A nanobody against a DUF4177 protein

We start with a nanobody that lays all three CDR loops against its target, a DUF4177 domain-containing protein from Chloroflexota. Every structure and binding outcome here is computed, and none has been measured. Residues are numbered sequentially along each chain, without an antibody numbering scheme.

The target: MSSSPQWEYLTVLVAPEILDYKELHPKAVNGQELQNWKKLDLNTFLGQLGANHWEMTGTISISVDESRAGTSYLFFKRIMS

The starting binder: QVQLQESGGGLVQAGGSLRLSCAASGTSDDLYEDGWYRQAPGKQREWVAGINFLDDTDYADFVKGRFTISRDNAKNTVFLQMNSLKPEDTAVYYCNRKSLIRAAREPPWGKGTQVTVSS

A model of the two together, with the target as the first chain:
């Protein structure tokens, strides 16, 4: 039998543009802040991840203080080719 | 590996226009940000404009309103349209691609393309 498939992982930080927590934007990928993240559409971004075979596997919400309210981590995985 | 090649530079009078091209070939990560940078003699390389995989664009303050970055998906090419050129825009212009998935390695720089703006 060949070796088992290996997974690669992607972490996305999402955050609101302002303290209005109704809209979240993709702020960073694997710790790298995205260019103009405050105007990026989250649904469009998620569509691109899906088109590139990334599957969401979990989330962690941050609610420790007002400066980070609404901020969350989204975790994705895909099979390494 | 992705390979990027700059072209379109030249000599132009102040107030003129040039269009730079950045042709991408080879294998690239699917999440990336492309950018134009420039370096004048004796100065550090500075960021000029960027376009990411979502086609979002951004510009350094010193070029806003004069330069436009764009992409032709069919040609896998990123462009920098430079209008209202000034002598201080004289530099070697480089393009580069930053991977958002594998952030640890500085991207290799190409040869660049010389832009010279005379008064």
């Amino acid at each position: 039998m060949s070796s088992s498939p290996q997974w690669e992982y992607l972490t996305v930080l999402v955050a609101p543009e302002i303290l209005d927590y109704k809209e979240l934007h993709p702020k960073a990928v694997n710790g790298q802040e995205l260019q103009n993240w405050k105007k990026l559409d989250l649904n469009t971004f998620l569509g691109q991840l899906g088109a590139n075979h990334w599957e969401m596997t979990g989330t962690i919400s941050i609610s420790v203080d007002e400066s980070r309210a609404g901020t969350s981590y989204l975790f994705f995985k895909r099979i390494m080719s | 590996q992705v390979q990027l090649q700059e072209s379109g530079g030249g000599l132009v009078q102040a107030g003129g226009s040039l269009r730079l091209s950045c042709a991408a070939s080879g294998t690239s990560d699917d999440l990336y940000e492309d950018g134009w940078y420039r370096q004048a003699p004796g100065k550090q390389r500075e960021w000029v404009a960027g376009i990411n995989f979502l086609d979002d664009t951004d510009y350094a303050d010193f070029v806003k309103g004069r330069f436009t970055i764009s992409r032709d998906n069919a040609k896998n090419t990123v462009f920098l349209q430079m209008n209202s050129l000034k002598p201080e825009d004289t530099a070697v212009y480089y393009c580069n691609r930053k991977s958002l998935i594998r952030a640890a390695r500085e991207p290799p720089w190409g040869k660049g393309t010389q832009v010279t703006v005379s008064s």

In CDR1, D30 forms a salt bridge with target R78, while L31 rests on target L10 and L49. CDR2 sets F53 and L54 against the target helix bearing F45 and Q48, and D56 and D58 against loop residues Q35 and N36. CDR3 follows the target's V29 to L34 stretch. We compare each variant with the best design so far, the incumbent, and mutations always refer to the binder.

Put simply, L54P is predicted to leave this binder sticking about as tightly as before. Proline keeps leucine's contacts with target F45 and Q48 but lets go of L40. Small changes nearby, including binder F53 reaching target L49, may compensate. Leucine stays.

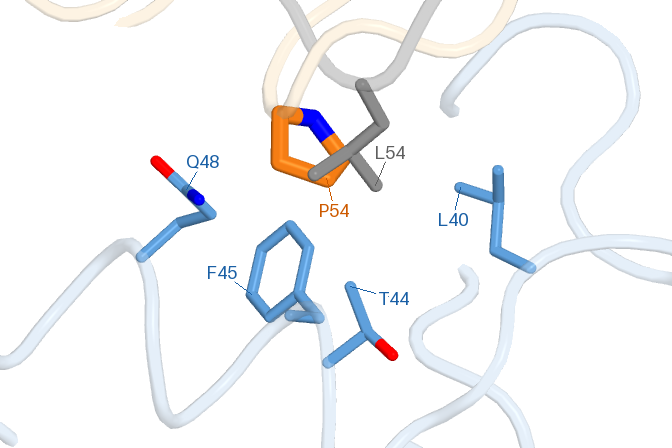
L54P beside target L40, T44, F45 and Q48, with the old side chain gray, the new one orange and target residues blue. Throughout, dashed lines are the polar contacts of just the one model drawn; only those that persist from model to model count as bonds in the text.

If I101L is made in CDR3, binding is likely to be comparable. Leucine preserves the backbone hydrogen bond to target N30 and the contact with target W54, and adds L10. One greasy isomer seems as good as the other, so isoleucine remains.

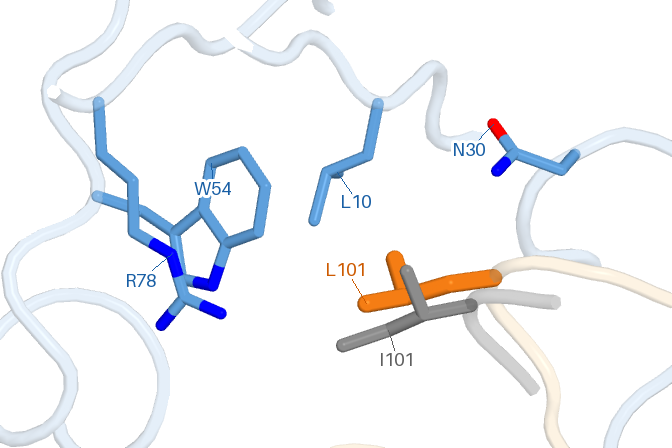
I101L near target L10, N30, W54 and R78.

Edited by D30F/G50S/S99A, the binder is expected to bind less strongly. The complex cannot be modelled reliably, so we have only the old contacts to go on. Phenylalanine cannot reproduce D30's salt bridge to target R78, a plausible cost, but the other mutations could also contribute.

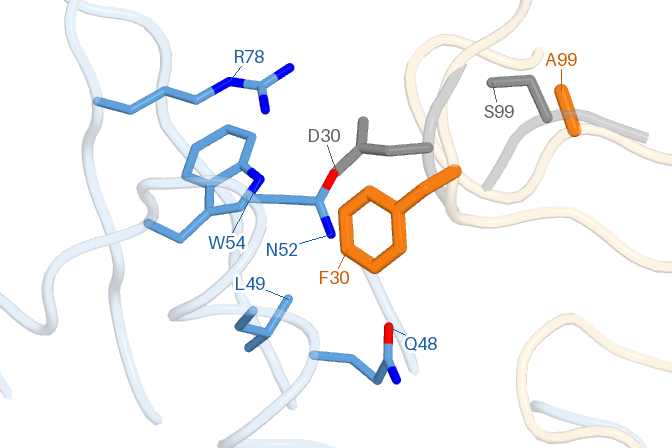
D30F and S99A with target Q48, L49, N52, W54 and R78.

The predicted outcome for G50L/F53Y/D56M is a loss, again without a dependable structure. Leucine adds bulk where glycine's backbone bonded to target Q35, tyrosine brings a hydroxyl toward F45, and methionine cannot make D56's side-chain hydrogen bonds. We cannot separate these effects.

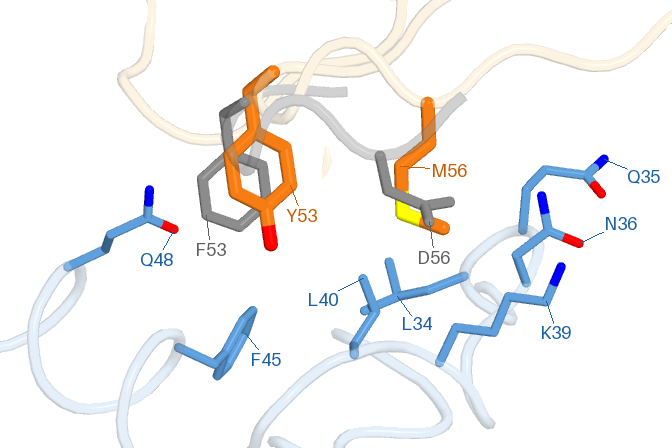
D56M and F53Y near target Q35, N36, L40, F45 and Q48.

With F53Q/D56N/S99R, the modelled complex seems more loosely bound, and its arrangement is uncertain. Glutamine replaces the ring that lay against target F45, asparagine removes a charge, and arginine puts a long side chain near target Q32. Any of these might matter.

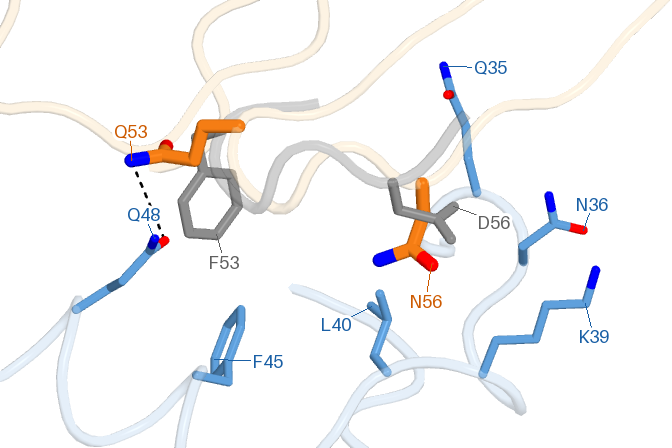
D56N and F53Q near target Q35, N36, L40, F45 and Q48.

G50V/F53L/S99Y renders the binder less potent in the prediction, with no trustworthy placement on the target. Positions 50 and 99 were small residues whose backbones bonded to target Q35 and Q32. Crowding there is one possibility, and losing the F53 ring is another.

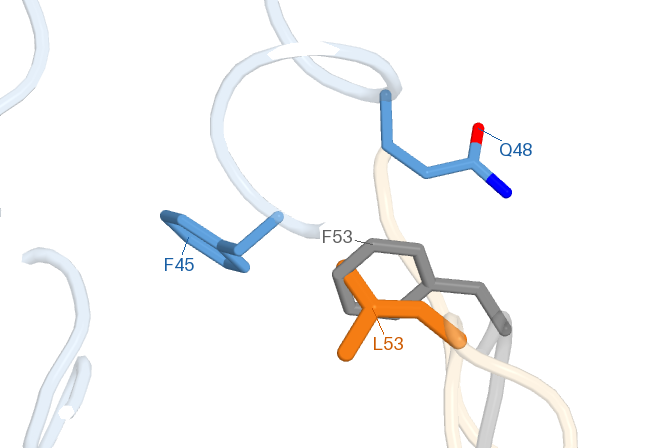
F53L beside target F45 and Q48.

D30R/L54T/S99T, simply put, is predicted to loosen the binder's hold. The model offers no firm geometry, though arginine would bring a positive charge toward target R78, and threonine offers the helix less hydrophobic surface than L54 did. The starting design is still the incumbent.

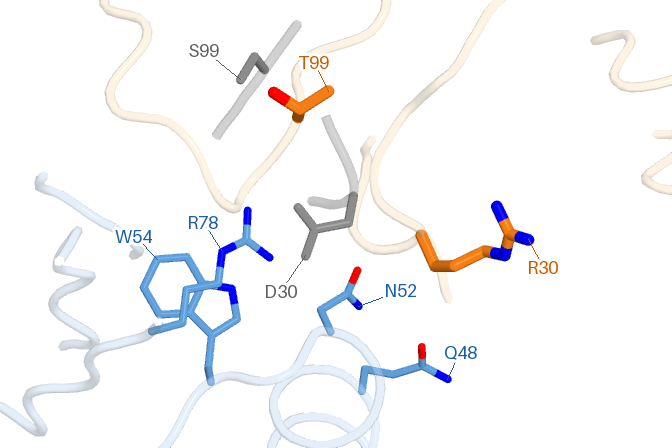
D30R and S99T with target Q48, N52, W54 and R78.

If G50S is made alone, binding is likely to be much the same. Serine hydrogen-bonds to target Q35 in place of glycine's backbone, while binder E33 loses its own bond to that residue. This looks like an even trade, and suggests that serine alone did not sink D30F/G50S/S99A. We keep glycine.

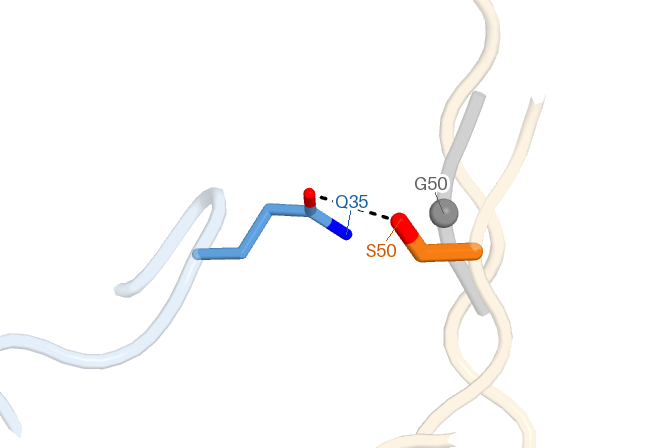
G50S beside target Q35.

If the binder is edited by D56I/D58L/R102Y, it is predicted to bind more strongly, and this becomes the incumbent. The nanobody shifts on the target. Where the aspartates met Q35 and N36, I56 now lies against target F45 and Q48, and L58 against K39 and L40. In CDR3, R102 only brushed target E8, whereas Y102 makes a backbone hydrogen bond to Q32. Framework W47 also reaches target N36. Covering the helix's nonpolar surface may be worth more than the old polar contacts, although no single mutation can take the credit.

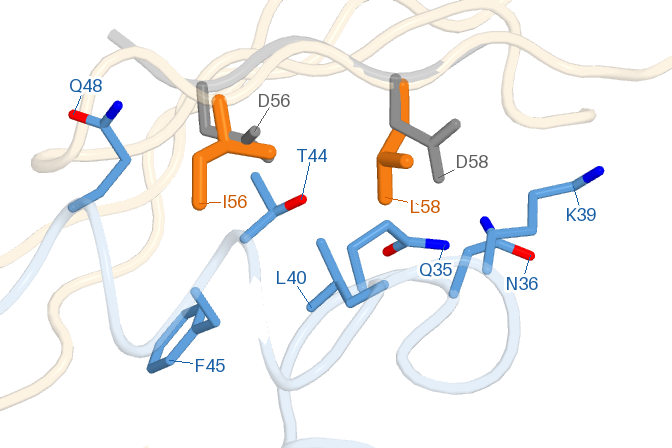
D56I and D58L near target Q35, N36, K39, L40, F45 and Q48, with the old binder laid onto the new pose.

Against this new incumbent, the computed outcome for K98R is a wash. Both side chains in this CDR3 position hydrogen-bond to the backbone of target E33, so either long, positive donor appears adequate. Lysine stays.

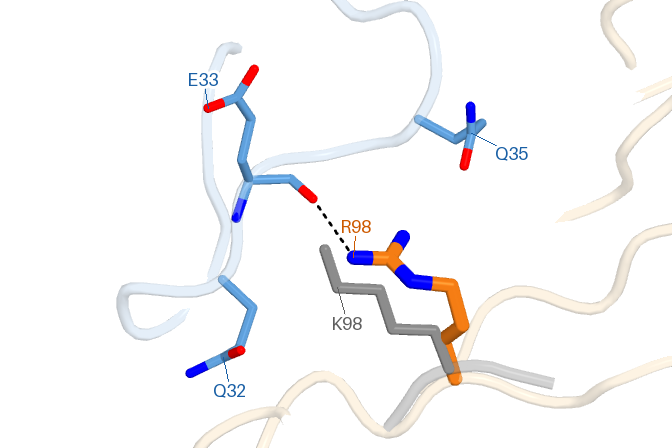
K98R with target Q32, E33 and Q35.

With L58M/L100M/Y102W, the predicted complex seems far more loosely bound. M58 retains target K39 and L40 and adds N36, but M100 exchanges L34 for Q32. W102 merely grazes Q32, losing tyrosine's backbone bond, and binder A104 loses its bond there too. The contacts suggest trouble in CDR3 without proving it.

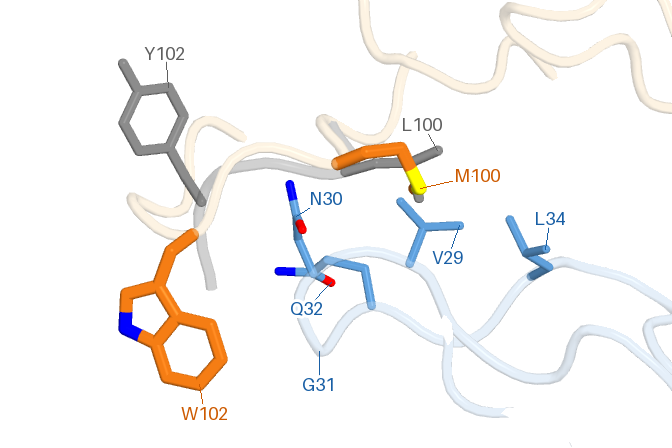
L100M and Y102W along target V29, N30, G31, Q32 and L34.

L54V renders the binder much less potent, by prediction. In the shifted pose, L54 touches target F45, Q48, L49 and N52, and the shorter valine misses N52. Binder L31 also leaves target L10, and A104 loses its bond to Q32, though other contacts appear. Proline was tolerated here in the earlier pose, so the need for leucine's reach may belong to this arrangement.

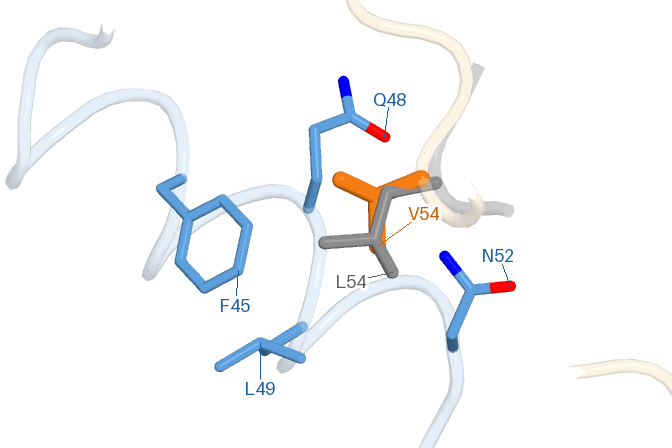
L54V against target F45, Q48, L49 and N52.

Put simply, I101T is predicted to make the binder stick more tightly, and we carry it forward. Since the shift, isoleucine has had only a glancing contact with target N30. Threonine makes a backbone hydrogen bond to Q32, while neighbouring Y102 now bonds to target T11 and rests against N30. Binder A104 swaps its bond to Q32 for packing. The smaller, polar residue seems to help by letting the loop settle differently.

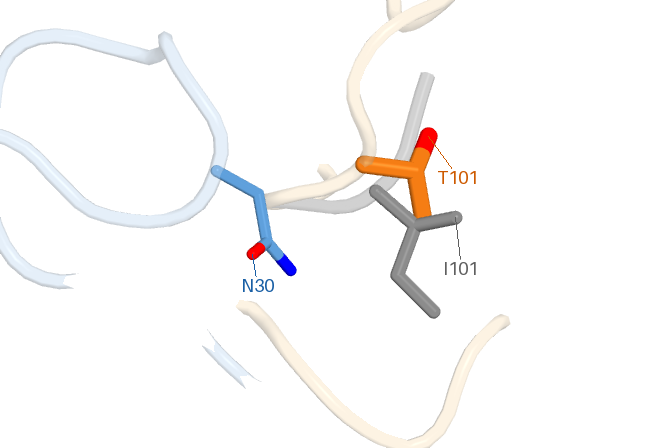
I101T beside target N30.

If L100V is made, binding is likely to be far poorer. Leucine spans target V29 and L34 and makes a backbone bond to N30, but valine keeps only V29. Farther away, binder D30 loses its salt bridge to R78 and L31 leaves L10. We can infer that this leucine anchors CDR3 and helps position the rest of the binder.

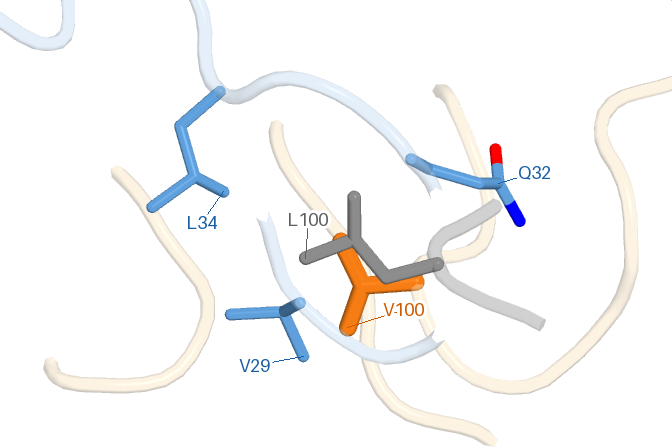
L100V with target V29, Q32 and L34.

Edited by L58D/Y102R/A104G, the binder is expected to bind much less strongly. The pose shifts, and D58 returns to target Q35 and N36, abandoning K39 and L40. R102 gives up tyrosine's contacts with T11 and N30 for a salt bridge to E8, which also puts it near positive R78. Glycine loses alanine's contact with Q32. The new salt bridge apparently cannot pay for all this.

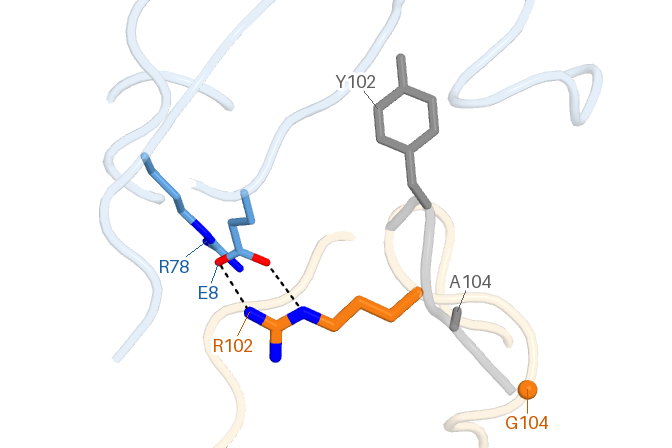
Y102R and A104G with target E8 and R78, the old binder laid onto the new pose.

The computed outcome for L31I/N52Q/T101D is a loss. I31 only skims target L10, where leucine sat firmly, and binder position 52 remains marginal. D101 keeps the backbone bond to Q32, but binder D30 loses its salt bridge to R78. Either the altered branching at 31 or the added charge at 101 could be disturbing that corner.

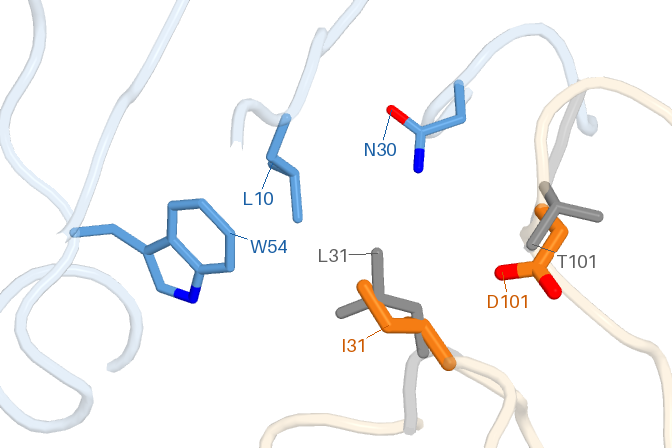
L31I and T101D near target L10, N30 and W54.

With I56V/L58D/K98R, the modelled complex seems much more loosely bound. The binder shifts, V56 trades target F45 and Q48 for L40, and D58 leaves K39 and L40 for N36. Framework W47 loses Q35 and N36. R98 keeps its bond to target E33 and adds Q32. Since K98R alone made little difference, suspicion falls on the CDR2 pair.

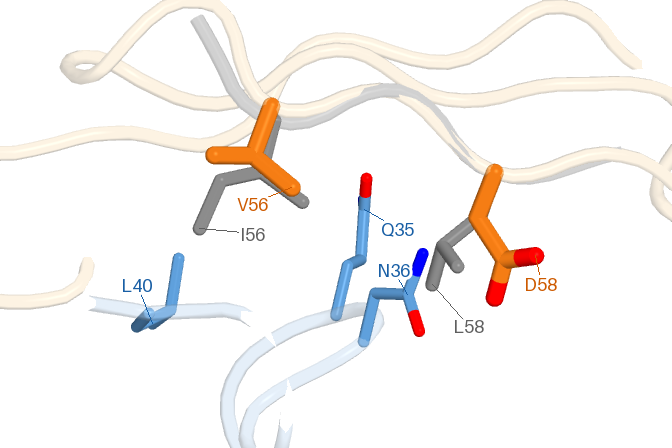
I56V and L58D near target Q35, N36 and L40, with the old binder laid onto the new pose.

The best design overall carries D56I/D58L/I101T/R102Y. It is predicted to bind far better than the start, with a confidently modelled interface.

Its sequence: QVQLQESGGGLVQAGGSLRLSCAASGTSDDLYEDGWYRQAPGKQREWVAGINFLDITLYADFVKGRFTISRDNAKNTVFLQMNSLKPEDTAVYYCNRKSLTYAAREPPWGKGTQVTVSS

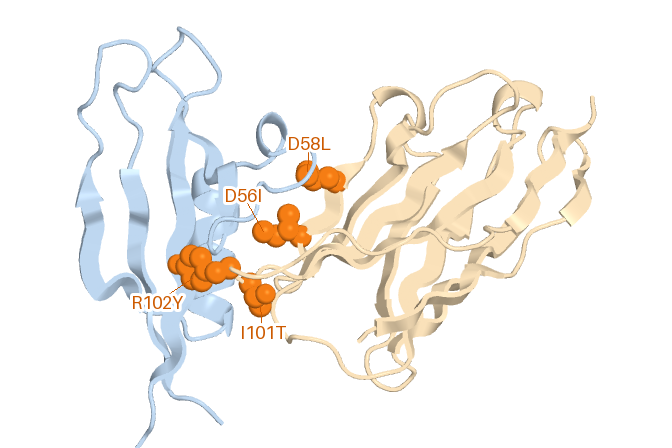
The whole final complex, with the target pale blue, the binder pale orange and side chains that differ from the start as orange spheres.

So what does this target want? The predictions favor hydrophobic coverage from CDR2, with L54 and I56 against target F45 and Q48, and L58 against K39 and L40. In CDR3 they favor leucine at 100 to span target V29 and L34, threonine at 101, and tyrosine at 102 reaching T11 and N30. Lysine or arginine serves at 98. Around this core, binder L31 and F53 cover target L10, W47 meets Q35 and N36, and D30 and D61 pair with target R78 and K39.

The predictions argue most directly against shortening L54 or L100 to valine. Restoring aspartate at 58 also looks unwise: both variants that do so shift the pose and fare much worse in the models, though each carries other mutations. Above all, the predictions favor side chains with enough reach to cover the target's nonpolar patches while CDR3 keeps its backbone hydrogen bonds to N30 and Q32.